The target was a YdhG-like domain-containing protein from Streptococcus, possibly a single domain of it, with this sequence: MKEDSQAVKNYIDMHHVAHRDFLLRLRSMIKAYLPSSCEGIAWSMPSYWQNTYLIHFQAFKHHVNVYVGPEAVAYLQENYPELSFTKRGFQLRYDQEIPTNPLRAVCQWQLQKYGDNDEA

The starting binder was a nanobody of 124 residues: QVQLQESGGGLVQAGGSLKLSCTASGLTYRIQVTGWFRQIARKKREFVASILHILGITNYLDSVKGRFIISRDDAKNTLYLQMNSLKPEDTAVYYCAASRSDQESFENLKVDYWGQGTQVTVSS

This is the structural model for those sequences.
Amino acid sequence: MKEDSQAVKNYIDMHHVAHRDFLLRLRSMIKAYLPSSCEGIAWSMPSYWQNTYLIHFQAFKHHVNVYVGPEAVAYLQENYPELSFTKRGFQLRYDQEIPTNPLRAVCQWQLQKYGDNDEA
Amino acid sequence: QVQLQESGGGLVQAGGSLKLSCTASGLTYRIQVTGWFRQIARKKREFVASILHILGITNYLDSVKGRFIISRDDAKNTLYLQMNSLKPEDTAVYYCAASRSDQESFENLKVDYWGQGTQVTVSS
């Protein structure tokens, strides 16, 4: 994946003005927690890649889905059971605070599991 | 190292159903895509179906779309292929496949691990 921060900005800008600040904050936090990742659009959503895809988010009319995959969900369920889980991630409402500790933890978990070349 | 073991193949009459399973073992935590390929006699292996683990996106060969259903039990590291409305032309060796990298186009999917294959024979 090639870096394309402008594409992510364009994605955010096409959404309802009331939701853009939330999406910008989510983007900023992910970039801070995955500082060596490539940012761009894959599968029509903001995506973050380091050795493989680690995290995505997709904005909907009333919420945002954050995708991390079912193994990371299992980790989060054990450690942060208060999140609103889906099979492959969790959901955030636009009127809530972005949960800093779970987001940082799952980004770190993804980096540890997938982010570097894995030598057996 | 990842090992893939298929099961569930066999002989079935046209119009029938069969469910294939593939259990993954070993260093599976980096697998991002799993899927099924098949090899009809004297032909190249062809893509049948896949599922992207992080997003749950599925893809199918056009000729099986609507008849075959790929699914995954993440807790058991097991991939399934439910094959319905089987036709004689579905007769093939079916291979489980796994990839550590994902692609939006499955023609370019790099398969890192293959199963041994399981024979499916559909009689007329």

The site lay across several strands of the target and their neighbouring loops and helices. From the nanobody's second binding loop, CDR2, Leu52 and Ile57 rested on target Trp43, while Ile54 and Leu55 covered a patch around target His56. In CDR1, Tyr29 and Arg30 reached the target's C-terminal region, and in CDR3, Asp102 and Glu104 also met target Trp43. Residues are numbered sequentially along each chain, not by an antibody scheme.

All structures and effects below came from a predictive model, and real binding may differ. Each mutant was built on the baseline, the best design up to that point, and compared with it.

Ile54Gly decreased predicted affinity. In the starting design, Ile54 lay against target Leu54, His56, Val68 and Gly69, whereas the mutant could not be placed on the target with confidence. Glycine has no side chain and loosens the backbone, so the replacement probably left this largely nonpolar patch uncovered.

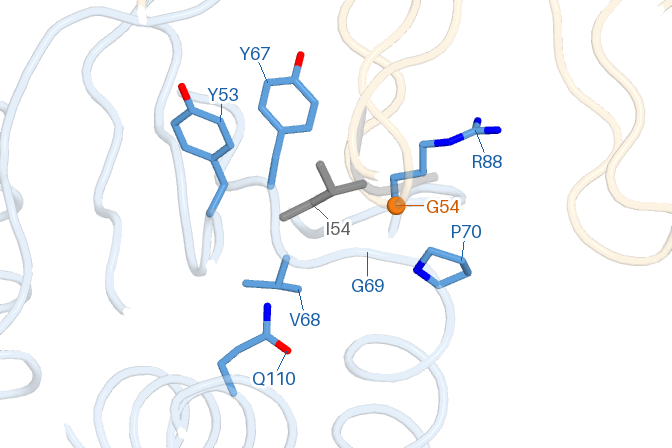
Ile54Gly near target Tyr67, Val68 and Gly69, with the old side chain gray, the new residue orange and target residues blue. The close-ups each come from a single predicted structure, whose polar contacts are dashed; the discussion ignores those that don't recur across predictions.

Ile54Val also lowered predicted affinity, and again no reliable binding arrangement emerged. Valine keeps the branching and hydrophobicity of isoleucine but is one carbon shorter. The result suggested that nonpolar character was not enough here and that reach mattered too.

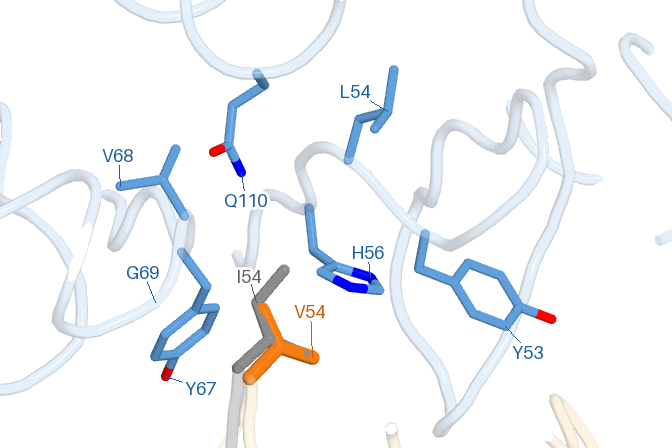
Ile54Val beside target Leu54, His56 and Val68.

With Gln32Asn/His53Val/Ile54Met, predicted affinity increased greatly. Gln32 had only grazed the target, but Asn32 formed a hydrogen bond to target Thr52. Val53, replacing another marginal contact, bonded through its backbone to target Arg88. The long, flexible Met54 kept target Leu54, His56 and Val68 and exchanged Gly69 for Tyr53. The binder's Asp102 also gained contacts with target Met1 and Trp49. Methionine's reach fitted the earlier results, although no one replacement could be credited. This mutant became the baseline.

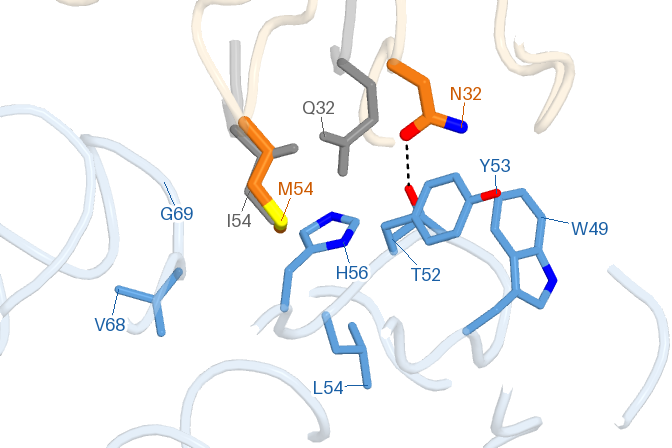
Ile54Met and Gln32Asn among target Thr52, Tyr53, Leu54, His56 and Val68.

Asn32Thr/Ile51Asn/Asp102Thr reduced predicted affinity. Thr32 lost the hydrogen bond to target Thr52, and position 51 gave up a faint contact with target Arg88. Thr102 still held target Tyr53, but no longer lay against Met1 and Trp49 or bonded to the Met1 backbone. The lost polar contacts in CDR1 and CDR3 were both plausible causes.

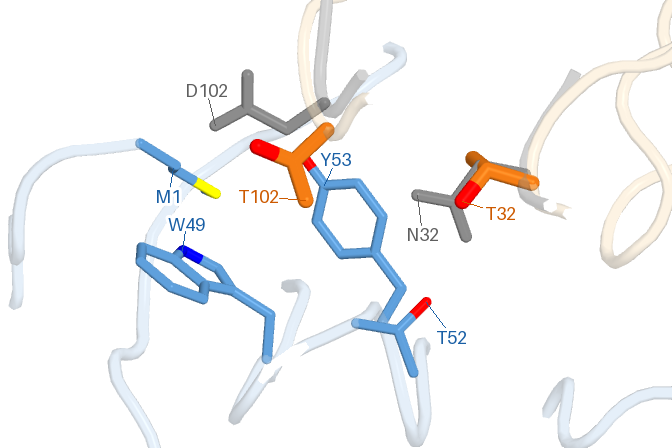
Asp102Thr and Asn32Thr with target Met1, Trp49, Thr52 and Tyr53.

Predicted affinity rose with Leu52Ala. Both the old and the new CDR2 side chain touched target Trp43, so the contacts alone did not explain the gain. A methyl group may simply have let the loop settle more comfortably against the bulky indole ring. The replacement was kept in the baseline.

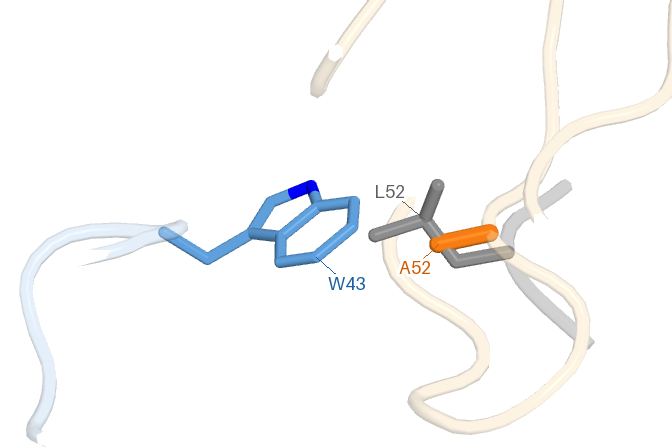
Leu52Ala next to target Trp43.

Arg30Asn brought a decrease in predicted affinity. In the baseline, Arg30 lay along target Thr52 and Tyr114 and formed hydrogen bonds to Gln110 and the Tyr53 backbone. Asn30 retained only the Thr52 contact. The binder's Met54 also lost target Tyr53, though it gained a backbone bond to Arg88, and the binder's Tyr29 picked up target Tyr114. Arginine's length and multiple hydrogen bond donors appeared to bridge loop and helix in a way that a short amide could not.

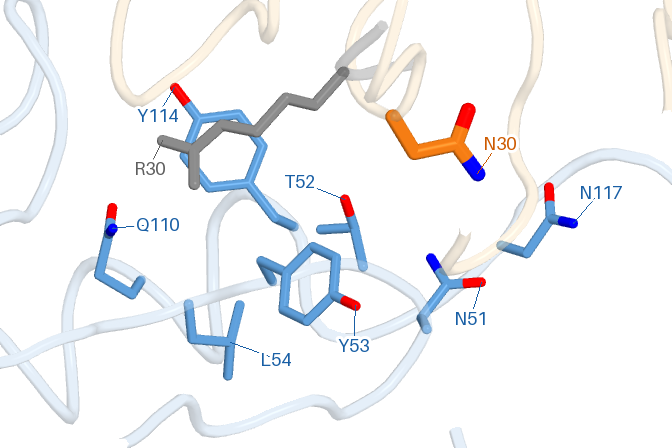
Arg30Asn with target Thr52, Tyr53, Gln110 and Tyr114.

For Asn32Tyr, predicted affinity fell. Asn32 by now rested against target Tyr53, and the tyrosine kept that contact while adding Trp43 and a hydrogen bond to His56. The binder's Val33 and Met54 gained contacts too, while its Glu104 lost target Ala42. The large ring may have disturbed the fit of neighbouring loops, but the contacts offered no clear explanation. Touching more of the target did not ensure a better prediction.

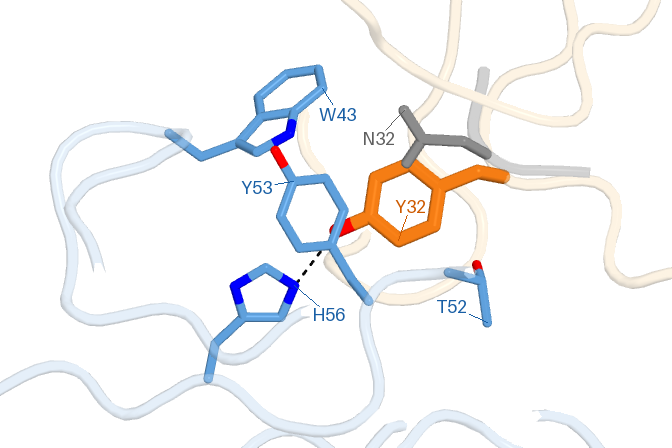
Asn32Tyr among target Trp43, Tyr53 and His56.

Ser101Gly left predicted affinity essentially unchanged. This CDR3 position only brushed target Trp49 with either residue, so the serine hydroxyl seemed to contribute little. The baseline retained serine.

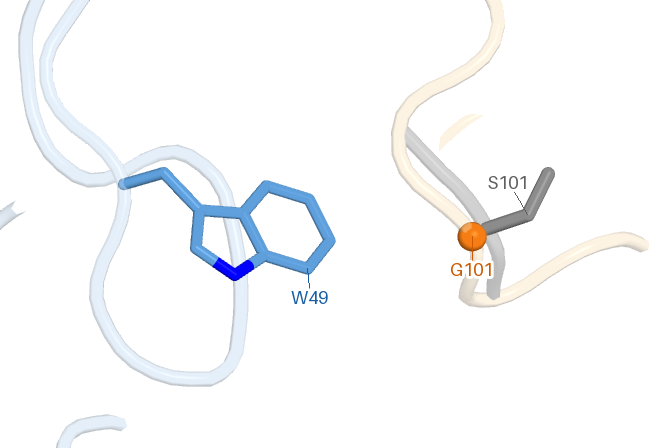
Ser101Gly near target Trp49.

A large decrease in predicted affinity followed Asn32Ser/Gly56Thr/Asp102Tyr. Ser32 still met target Tyr53, and position 56 remained at the fringe of target Arg88. The bigger change was in CDR3, where Tyr102 lost the aspartate's hydrogen bonds and lay against target Ala42, Trp43 and Tyr53. The binder's Glu104 lost its hold on Ala42 and Trp43, suggesting that the ring had displaced it, though the other replacements may have contributed.

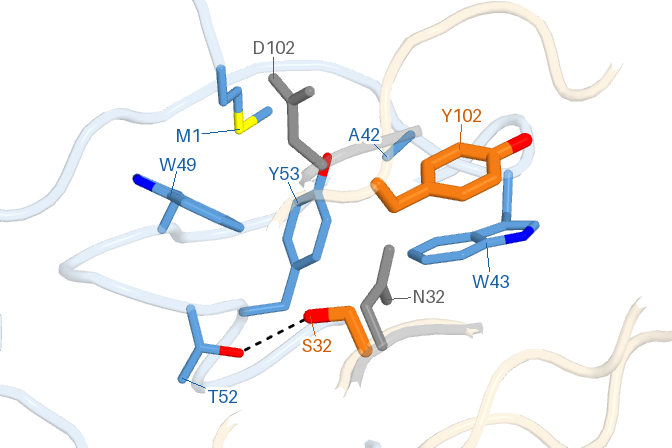
Asp102Tyr and Asn32Ser with target Met1, Ala42, Trp43, Trp49 and Tyr53.

Arg30Leu/Asn32Lys/Asp102Glu sharply lowered predicted affinity, and the binder shifted on the target. Leu30, whose side chain cannot form hydrogen bonds, made no lasting contact. Lys32 met target Thr52 instead of Tyr53, and Glu102 touched target Trp43 and Tyr53 without the aspartate's hydrogen bonds. In CDR2, Ala52 lost target Trp43 and Leu55 lost target Met45. Weakening the anchors in two loops together probably allowed the movement.

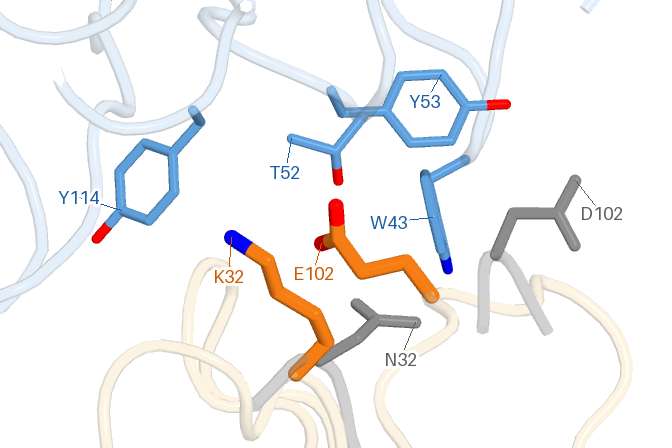
Asp102Glu and Asn32Lys near target Trp43, Thr52 and Tyr53, with the old binder laid onto the new pose.

Predicted affinity dropped steeply with Ala52Asp/Ser101Gly/Glu104Ile, which also shifted the binder. Asp52 placed a charge against target Trp43, where a methyl group had been. Ile104 still touched that tryptophan, but lost the hydrogen bonds to it and the contact with target Ala42. Since Ser101Gly had been neutral alone, the other two replacements were the likelier causes.

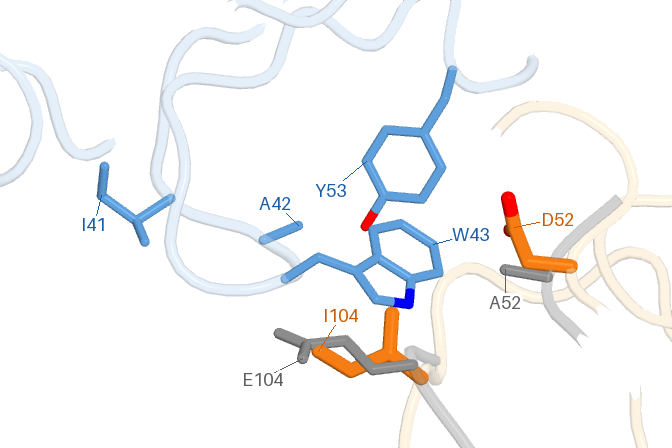
Glu104Ile and Ala52Asp around target Ile41, Ala42 and Trp43.

Thr28Met/Asp102Glu/Glu104Ile caused a large fall in predicted affinity. Position 28 had no persistent target contact before or after. Glu102 preserved the aspartate's contacts except for the bond to the target Met1 backbone, while Ile104 again lacked the bonds to target Trp43. The binder's Arg30 also left target Gln110, Tyr114 and the Tyr53 backbone for Asn51 and Asn117. Keeping the charge at 102 was thus not sufficient in this combination.

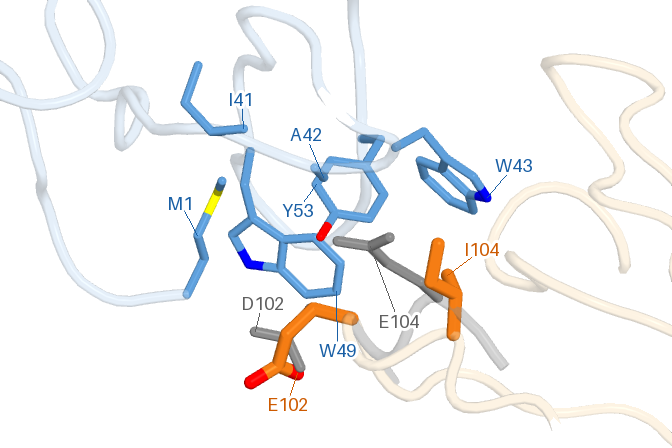
Asp102Glu and Glu104Ile with target Met1, Ala42, Trp43, Trp49 and Tyr53.

Under Thr28Leu/Tyr29Gln/Ala52Trp, predicted affinity decreased greatly, and the model found no dependable placement. In the baseline, Thr28 had no stable contact, Tyr29 bonded to the backbone of target Glu119, and Ala52 sat against target Trp43. Crowding by a tryptophan where alanine had outperformed leucine was a reasonable guess, but new contacts could not be examined.

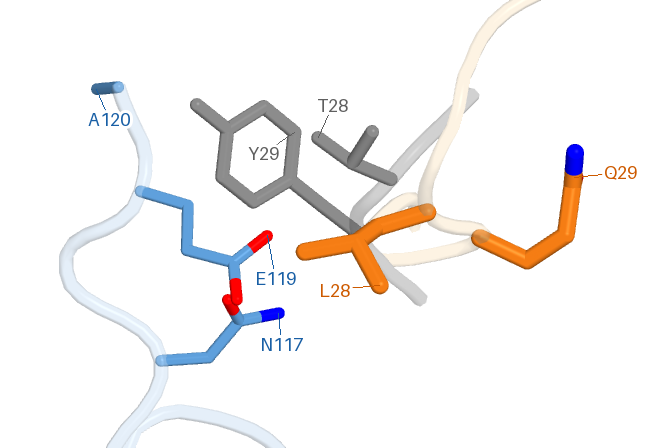
Tyr29Gln and Thr28Leu near target Asn117, Glu119 and Ala120, with the mutant laid onto the earlier design's pose.

Tyr29Leu/Leu55Tyr/Ile57Met likewise produced a steep decline in predicted affinity and an uncertain complex. Leu55 had nestled among target Trp43, Met45, His56 and Tyr67, with the binder's Ile57 alongside on Trp43. A tyrosine may have been too large for that space, although the effects of the three replacements could not be separated.

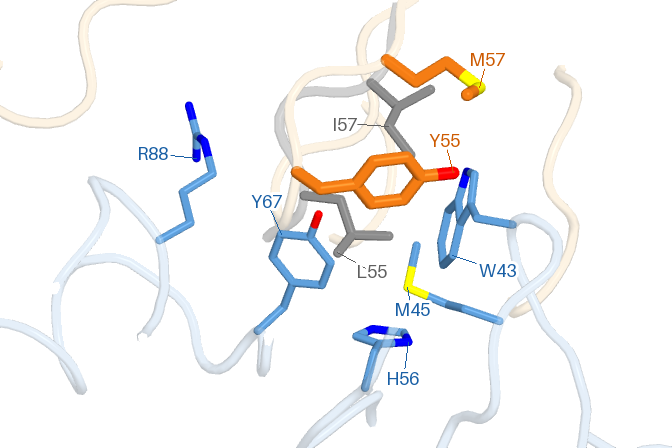
Leu55Tyr and Ile57Met near target Trp43, Met45, His56 and Tyr67.

Tyr29Phe/Arg30Ser/Leu55Ile decreased predicted affinity. Phe29 lost the bond to target Glu119 and lay on Tyr114 instead. Ser30 scarcely reached target Thr52 and made none of the arginine's hydrogen bonds. Ile55 kept the leucine's partners apart from target Met45. Given the result for Arg30Asn, loss of the arginine was a likely contributor.

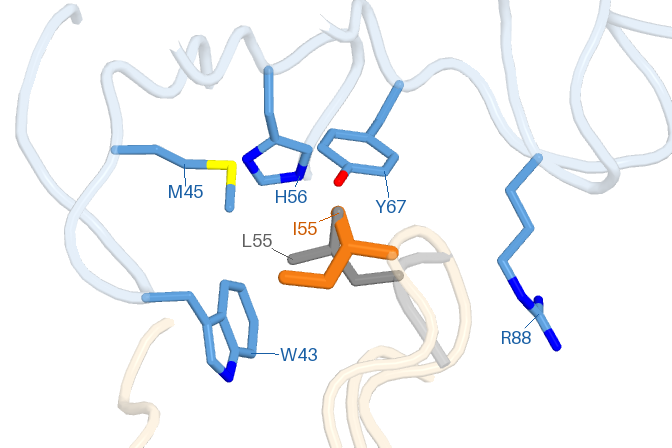
Leu55Ile with target Trp43, Met45, His56 and Tyr67.

The mutant Tyr29Glu/Arg30Gly/Asn32Asp had much lower predicted affinity. Glu29 met target Tyr114 rather than Glu119, Gly30 hardly touched the target, and Asp32 stayed on target Tyr53. Besides removing the arginine's bonds, these replacements made CDR1 more negative near the target's acidic tail of Asp116, Asp118 and Glu119, which may have added repulsion.

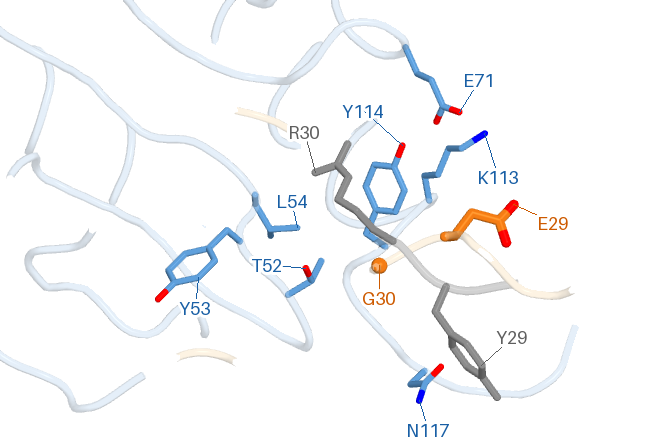
Arg30Gly and Tyr29Glu near target Thr52, Tyr53, Lys113 and Tyr114.

Tyr29Lys/Leu55Ile/Asn108Glu increased predicted affinity. Where Tyr29 had bonded to the backbone of target Glu119, Lys29 lay against that residue and formed a salt bridge with it. Ile55 this time kept all the leucine's partners, and position 108 in CDR3 had no regular target contact in either form. Charge pairing with the acidic tail was the most evident explanation, though it was not tested alone. All three replacements entered the baseline.

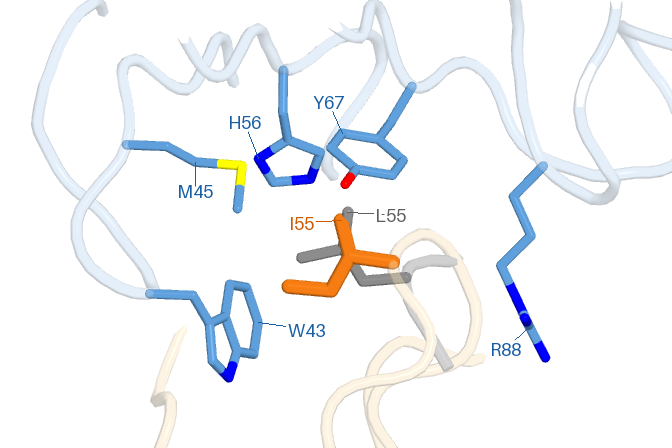
Leu55Ile amid target Trp43, Met45, His56 and Tyr67.

With Val33Met/Ala52Trp/Met54Lys, predicted affinity fell far below the baseline. Met33 lost the valine's contact with target Trp43, while Trp52 still touched that ring. Lys54 met target Tyr53 and Gly69 but abandoned Leu54, His56 and Val68, suggesting that a long side chain suited this patch poorly when charged. The binder's Arg30 also lost target Thr52 and its bonds to the Tyr53 and Val68 backbones.

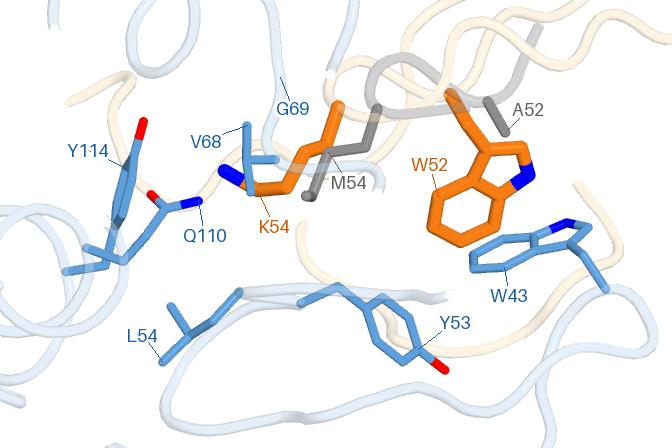
Met54Lys and Ala52Trp with target Trp43, Tyr53, Leu54, Val68 and Gly69.

The best design overall therefore carried Tyr29Lys/Gln32Asn/Leu52Ala/His53Val/Ile54Met/Leu55Ile/Asn108Glu. Its interface was modelled with confidence, and its predicted affinity was far higher than at the start.

Its sequence was: QVQLQESGGGLVQAGGSLKLSCTASGLTKRINVTGWFRQIARKKREFVASIAVMIGITNYLDSVKGRFIISRDDAKNTLYLQMNSLKPEDTAVYYCAASRSDQESFEELKVDYWGQGTQVTVSS

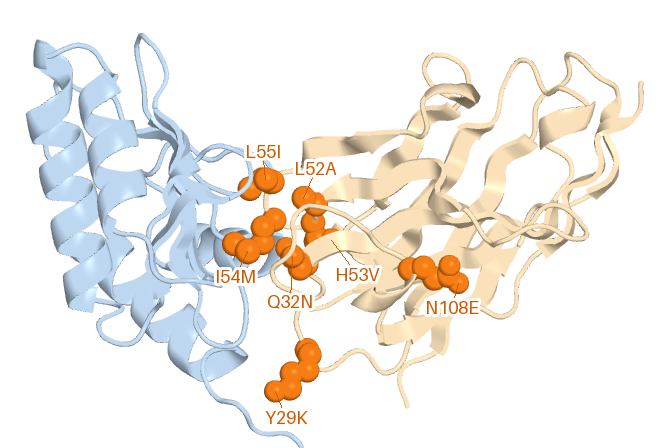
The whole final complex, with the target pale blue, the binder pale orange and side chains that differ from the start as orange spheres.

For this target, the predictions favored a nonpolar CDR2 with closely matched side chain sizes. Binder position 54 did best with a long, uncharged residue, methionine, over target Tyr53, Leu54, His56 and Val68. Leucine or isoleucine at 55 fitted among target Trp43, Met45, His56 and Tyr67. A small alanine at 52 suited target Trp43, which the binder's Val33 and Ile57 also covered.

Around this core, the predictions favored specific polar partners. In CDR1 these were Arg30, bonding to target Gln110 and nearby backbone, a compact Asn32 against target Tyr53, and Lys29 facing target Glu119. In the final model, the binder's Arg100 also paired with Glu119, and its framework Asp74 with target Arg88. In CDR3, Asp102 held target Met1, Trp49 and Tyr53, and Glu104 held target Ala42 and Trp43, whereas position 101 tolerated glycine.

The clearest things to avoid were shortening position 54, replacing Arg30 and putting a large ring at 32. On weaker evidence from combined replacements, the predictions also disfavored bulk or charge at 52, charge at 54, an aromatic residue at 55, added negative charge in CDR1, and any replacement of Asp102 or Glu104.